# Fitting a minibinder to a plant ACB domain

The starting design is a 63-residue minibinder that lays two helices against the ACB domain of Arabidopsis thaliana acyl-CoA-binding domain-containing protein 4.

Target: YPERFYAAASYVGLDGSDSSAKNVISKFPDDTALLLYALYQQATVGPCNTPKPSAWRPVEQSKWKSWQGLGTMPSIEAMRLFVKILEEDDPGWYS

Starting binder: MSPSQRSLAAFVASFGRTIGELVMANVRAGRAAGRMSEAEARRSIQRYIDIIRRFYRLAMSDD

The two are predicted to dock like this:
């Protein structure tokens, strides 16, 4: 699963390596994109370990709260769910 | 349901509560300010419910 997850994250553009990849994530509904972000953070970093962002940054607060909401979900389960969501929304992503 | 699936369901439920609080706060503020119609509020809440149901379903499914 780590290999398939890394491919999925790169496809969506959440691995942060390419500014054009950010456009693929923007094609998802905002709610789906938020869930994918939270799962990515849980899979790569683990349980939320950063302080709450400033109230002047409401988008960053939403991202942070989504990540915090996953609690202590194991990284492998976060990877699995990330791929399942992508496969459901974009079944041709791997090709 | 396997033990790992039960644990995952608990995490999804906690996630749902956290995101639900965010959605309801946004709806309440928009309604009070007159920026959000009743229909828009219902659509936002329904989208949230659909996302959480989907997340739960995927968490509980076998690979």
């Amino acid at each position: 699963y780590p290999e398939r997850f890394y491919a999925a994250a790169s496809y969506v553009g959440l691995d942060g390596s390419d500014s054009s990849a950010k456009n693929v994530i923007s094609k998802f509904p905002d709610d789906t994109a938020l869930l994918l972000y939270a799962l990515y953070q849980q899979a790569t970093v683990g349980p939320c370990n950063t302080p709450k962002p400033s109230a002047w940054r409401p988008v960053e607060q939403s991202k942070w709260k989504s990540w915090q909401g996953l609690g202590t979900m194991p990284s492998i389960e976060a990877m699995r769910l990330f791929v399942k969501i992508l496969e459901e929304d974009d079944p041709g992503w791997y090709s | 349901m396997s033990p790992s699936q039960r644990s995952l369901a608990a995490f999804v439920a906690s996630f749902g509560r956290t995101i639900g609080e965010l959605v309801m706060a946004n709806v309440r503020a928009g309604r009070a300010a007159g920026r959000m119609s009743e229909a828009e509020a219902r659509r936002s809440i329904q989208r949230y419910i659909d996302i959480i149901r989907r997340f739960y379903r995927l968490a509980m499914s076998d690979d």

The binder's first helix rests Phe15 against target Leu35, Ser66, Gly69 and Leu70. Its second sets Phe55 among target leucines, while Arg54 and Arg57 pair with target Glu88.

All structures and outcomes here are computed, with nothing measured at the bench. Each trial makes one or more swaps in the template, the best binder so far.

## Trial 1: F15N

Q: Binder Phe15 packs against target Leu35 and Leu70 and shares a backbone hydrogen bond with Gly69. What does asparagine do here?

A: It is predicted to destabilize the complex. No reliable pose emerges, but a small amide probably covers those leucines poorly.

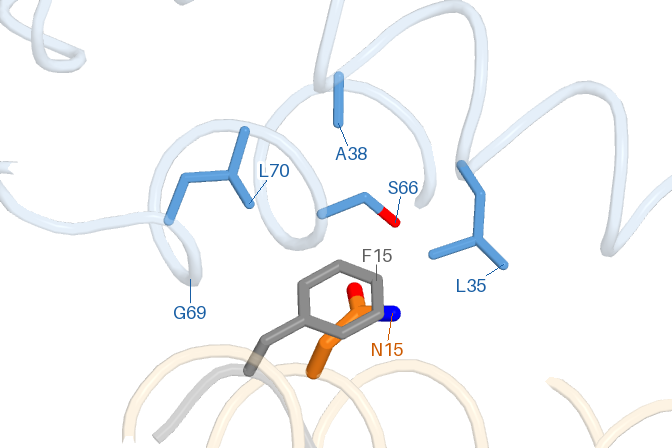
F15N, old side chain gray and new orange, with target Leu35, Ser66, Gly69 and Leu70 in blue. Only one of the repeated predictions is pictured each time, with dashes for its possible hydrogen bonds; a bond that most other predictions lack is treated as absent in the text.

## Trial 2: L8A, F55K, D63N

Q: Binder Leu8 touches target Met73 and Glu77, Phe55 meets the target's leucines, and Asp63 grazes target Lys84. How does replacing all three fare?

A: The swaps are predicted to destabilize the complex, leaving its pose uncertain. Putting a charge among leucines is a plausible cause, though it is not tested alone.

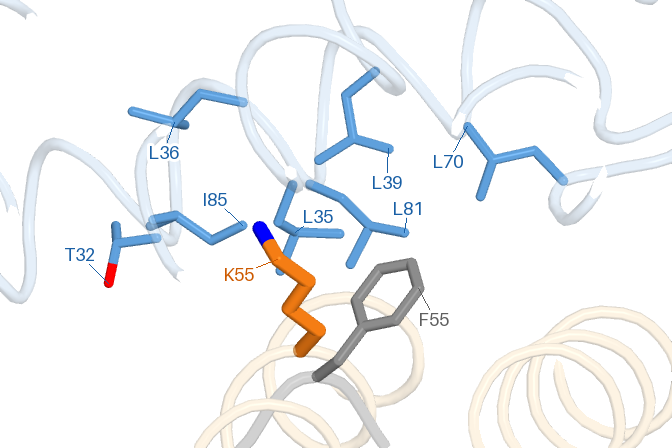
F55K overlaid on the earlier pose, near target Leu35, Leu39, Leu70 and Leu81.

## Trial 3: R57H

Q: On the second helix, binder Arg57 forms a salt bridge with target Glu88. What follows from histidine?

A: A less stable complex is predicted, with no dependable pose. Shorter and mostly uncharged, histidine probably cannot keep the bridge.

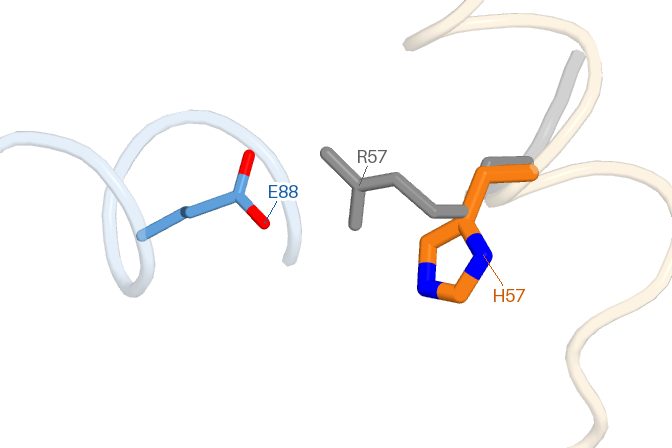
R57H superimposed on the earlier pose, beside target Glu88.

## Trial 4: F11Y, I19L, L22I

Q: Along the binder's first helix, Phe11 touches target Thr72, Met73 and Pro74, Ile19 meets target Ser66, and Leu22 meets target Lys65. What do three conservative swaps do?

A: Together they are predicted to stabilize the complex, and all enter the template. Tyr11 adds hydrogen bonds to target Thr72, Leu19 brushes target Leu34, and Ile22 adds target Ser62. Binder Ser14 gains a bond to target Gly69, while Arg47 loses its bridge to target Asp31. The new hydrogen bonds may help, but no single swap can be credited.

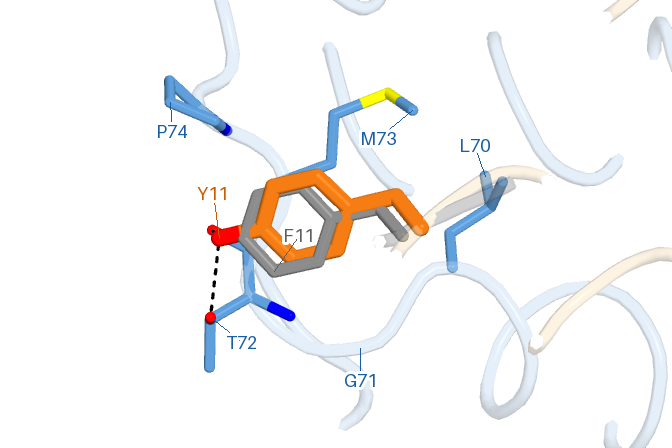
F11Y beside target Thr72, Met73 and Pro74.

## Trial 5: A59L

Q: Binder Ala59 lies against target Leu81, its backbone bonded to target Arg80. How does a larger hydrophobic residue fare?

A: Leucine is predicted to destabilize the complex severely. The pose is unresolved, but crowding seems likely where only a methyl group sat.

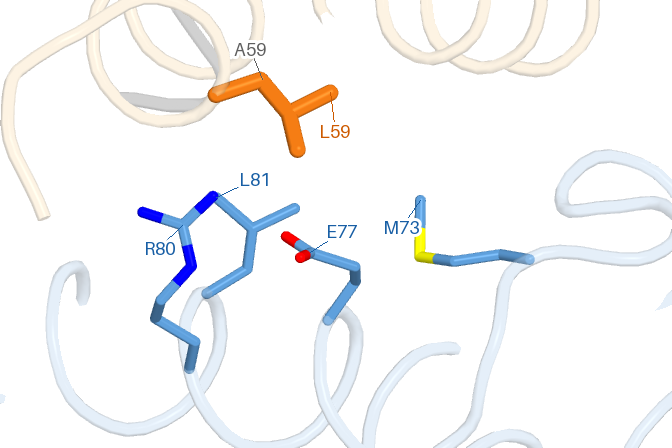
A59L among target Met73, Glu77, Arg80 and Leu81.

## Trial 6: S4R

Q: Early in the first helix, binder Ser4 has no lasting target contact. Does arginine matter here?

A: It is predicted to stabilize the complex and joins the template. Arg4 reaches target Glu77, forming a salt bridge that apparently outweighs repulsion from nearby target Arg80.

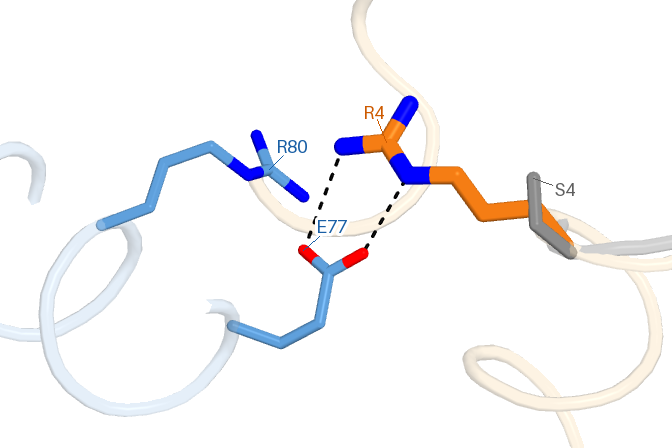
S4R with target Glu77 and Arg80.

## Trial 7: R4V

Q: Binder Arg4 sits between the opposite charges of target Glu77 and Arg80. What if it becomes uncharged valine?

A: Destabilization is predicted. Valine only skims target Glu77, supporting the idea that the salt bridge matters.

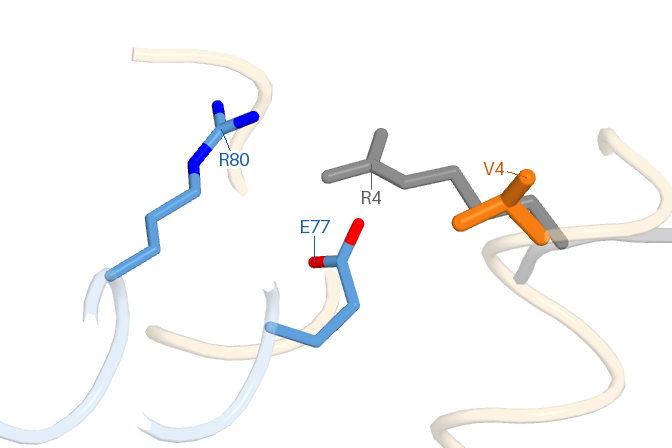
R4V near target Glu77 and Arg80.

## Trial 8: R4K, T18N, F55W

Q: Binder Arg4 pairs with target Glu77, Thr18 touches target Lys65 and Gly69, and Phe55 contacts target Leu35, Leu39, Leu70 and Leu81. What is the combined effect?

A: The trio is predicted to destabilize the complex greatly. Lys4 keeps the bridge, Asn18 hydrogen-bonds to target Lys65 and Gln68, and Trp55 trades target Leu39 for Met73. The bulky indole may fit poorly, though the contacts do not single out a cause.

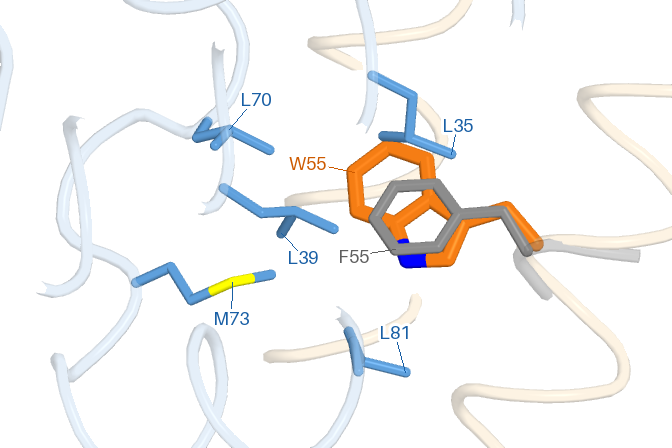
F55W amid target Leu35, Leu39, Leu70, Met73 and Leu81.

## Trial 9: L58V

Q: Late in the second helix, binder Leu58 rests on target Lys84, Ile85 and Glu88. What does shortening it do?

A: Predicted stability is about the same, and the template stands. Valine retains target Lys84 and Ile85, which may be enough.

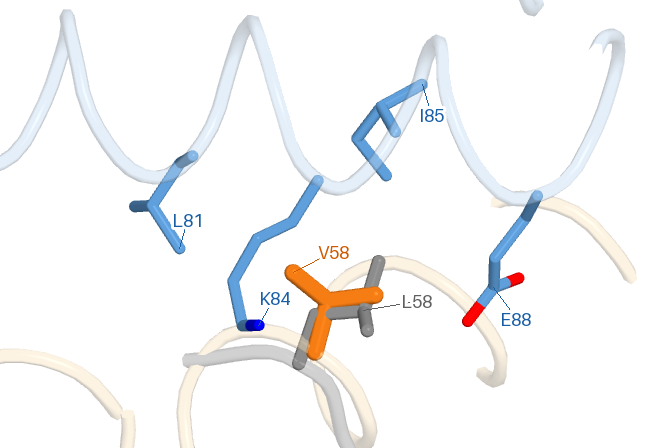
L58V against target Lys84, Ile85 and Glu88.

## Trial 10: L58F

Q: What if binder Leu58 instead presents an aromatic ring to those same residues?

A: This swap is predicted to destabilize the complex. Phenylalanine keeps the same partners, and although binder Ile22 loses target Lys65, the contacts offer no clear explanation.

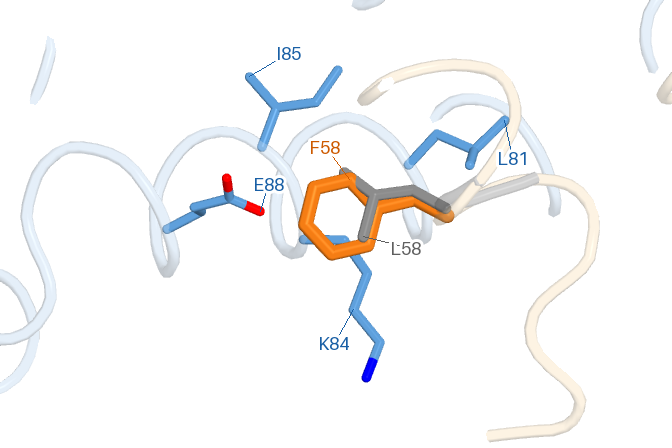
L58F alongside target Lys84, Ile85 and Glu88.

## Trial 11: S14Y

Q: On the first helix, binder Ser14 hydrogen-bonds to the backbone of target Gly69. How does tyrosine compare?

A: The complex is predicted to lose stability. Tyrosine leans on target Gly69 without the bond, probably because its hydroxyl lies too far out.

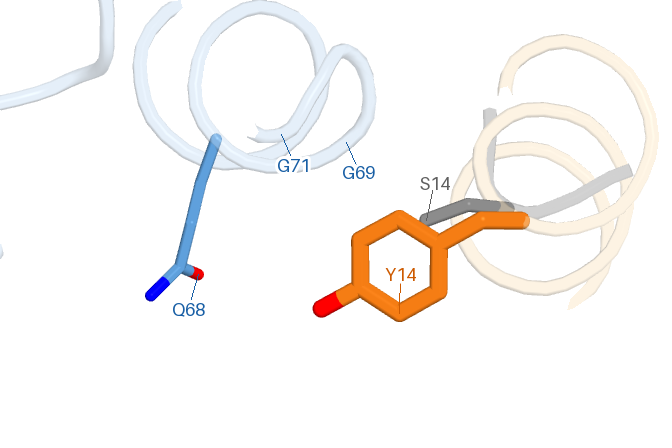
S14Y by target Gln68, Gly69 and Gly71.

## Trial 12: Y11T

Q: Binder Tyr11 hydrogen-bonds to target Thr72 and covers Met73 and Pro74 in the same loop. What happens with threonine?

A: Little change is predicted, so the template keeps tyrosine. Thr11 nestles against target Leu70 and Met73, perhaps offsetting the lost bonds.

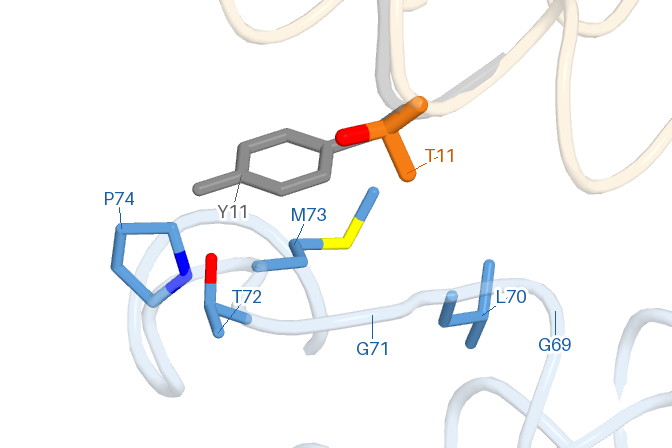
Y11T near target Leu70, Thr72 and Met73.

## Trial 13: Y11N

Q: And if asparagine takes binder Tyr11's place against that loop?

A: Asparagine is predicted to stabilize the complex and is carried forward. It hydrogen-bonds to target Thr72 and the backbone of Leu70 while touching Met73. Binder Leu8 and Phe55 also gain contact with target Met73, so the compact amide may both satisfy the loop and let its neighbors approach.

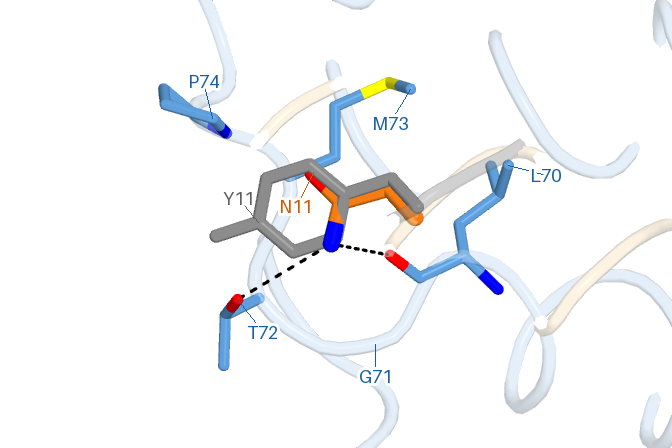
Y11N beside target Leu70, Thr72 and Met73.

## Trial 14: D63V

Q: The binder's terminal Asp63 now forms a salt bridge with target Arg80. What does valine change?

A: Computed stability holds roughly steady, and aspartate stays. Valine lies against target Arg80 instead; a bridge from a presumably mobile tail may be worth little.

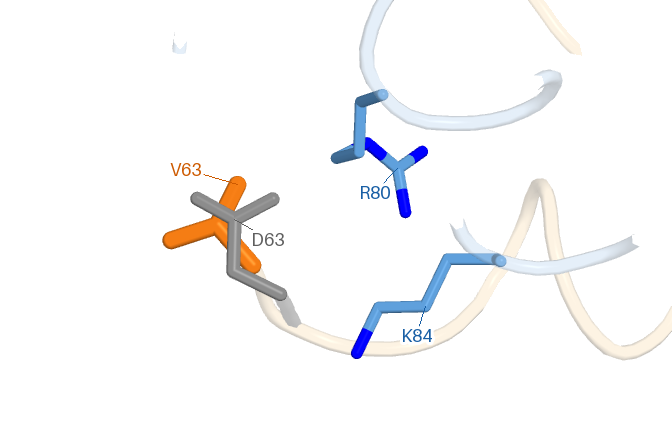
D63V with target Arg80 and Lys84.

## Trial 15: I51L

Q: On the second helix, binder Ile51 touches target Leu35. Does moving its branch point matter?

A: The swap is predicted to stabilize the complex, updating the template. Leu51 contacts target Asp31 and Leu35, and binder Leu19 settles on target Asp31 and Leu34, although Phe55 loses target Met73. Leucine's shape may seat both helices better.

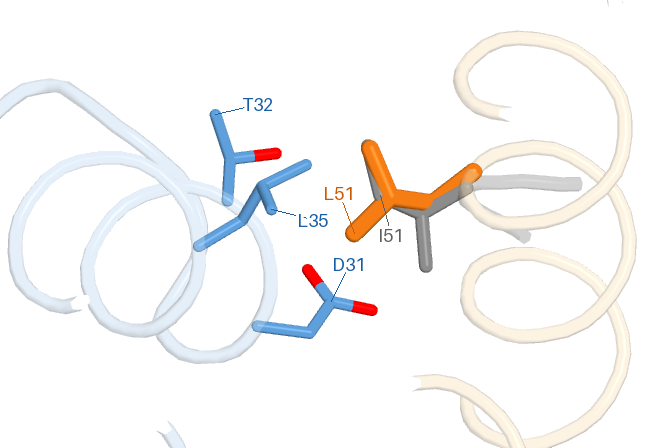
I51L facing target Asp31, Thr32 and Leu35.

## Trial 16: L58H

Q: Binder Leu58 still lies on target Lys84, Ile85 and Glu88. How does a polar ring fare?

A: It is predicted to leave stability essentially unchanged, and leucine remains. Histidine loses target Ile85 but hydrogen-bonds to Glu88, plausibly an even trade.

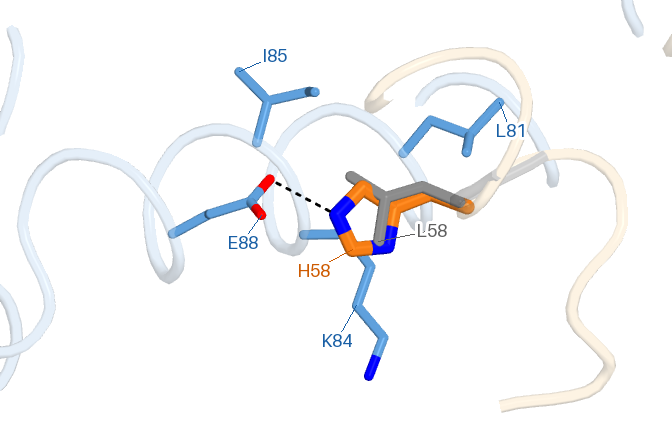
L58H next to target Lys84, Ile85 and Glu88.

## Trial 17: L51F, R54D, F55V

Q: Binder Leu51 touches target Asp31 and Leu35, Arg54 bridges to target Glu88 and Asp89, and Phe55 spans the leucine patch. What comes of swapping them together?

A: Strong destabilization is predicted. Phe51 adds target Thr32, Asp54 has no steady partner, and Val55 keeps only target Leu35. Charge reversal and lost packing could both contribute.

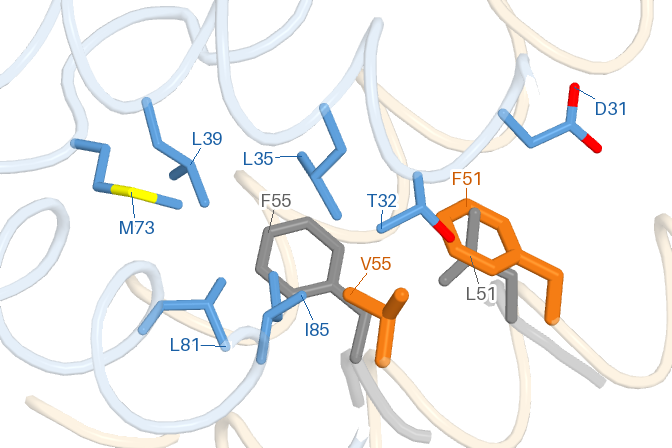
F55V and L51F with target Asp31, Thr32, Leu35, Leu39 and Leu81.

## Trial 18: F55L

Q: Binder Phe55 contacts target Leu35, Leu39, Leu70 and Leu81. What does leucine alone do?

A: The complex is predicted to be about as stable, so the template is unchanged. Leu55 keeps target Leu35 and Leu81, suggesting that a ring is not essential.

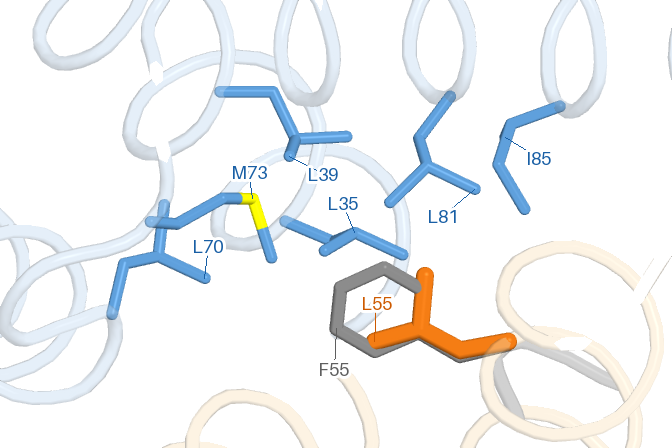
F55L among target Leu35, Leu39, Leu70 and Leu81.

## The resulting design

The best design comes from trial 15. Relative to the start, it carries S4R, F11N, I19L, L22I and I51L, which together are predicted to stabilize the complex greatly, with a confidently modelled interface.

Final binder: MSPRQRSLAANVASFGRTLGEIVMANVRAGRAAGRMSEAEARRSIQRYIDLIRRFYRLAMSDD

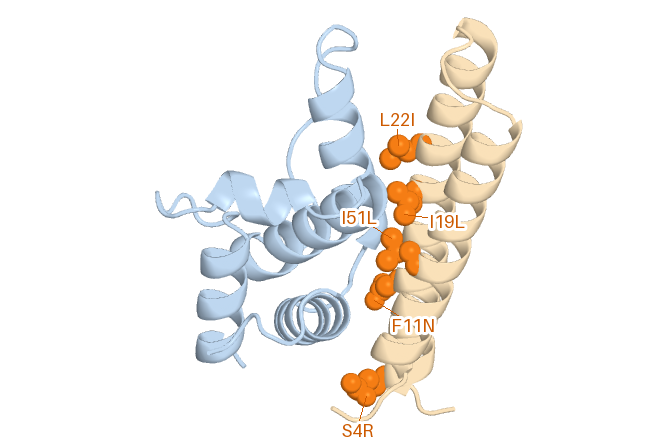
The final complex, with the target pale blue, the binder pale orange and side chains that differ from the start as orange spheres.

## What this target wants

The predictions favor a hydrophobic center, with binder Phe15 and either phenylalanine or leucine at 55 covering the target's leucine patch, flanked by binder Leu19 and Leu51. Around it, they favor small hydrogen-bonding residues, binder Asn11 and Ser14, facing target Gly69 through Thr72. Arginines at binder positions 4, 54 and 57 complement target Glu77, Glu88 and Asp89.

Binder position 58 accepts leucine, valine or histidine, and position 63 tolerates losing its charge. The predictions argue against bulk at 14 or 59, phenylalanine at 58, a small polar residue at 15, and removing the positive charges that face acidic partners. Lysine, tryptophan and valine at 55 are also suspect, though each appears only alongside other swaps.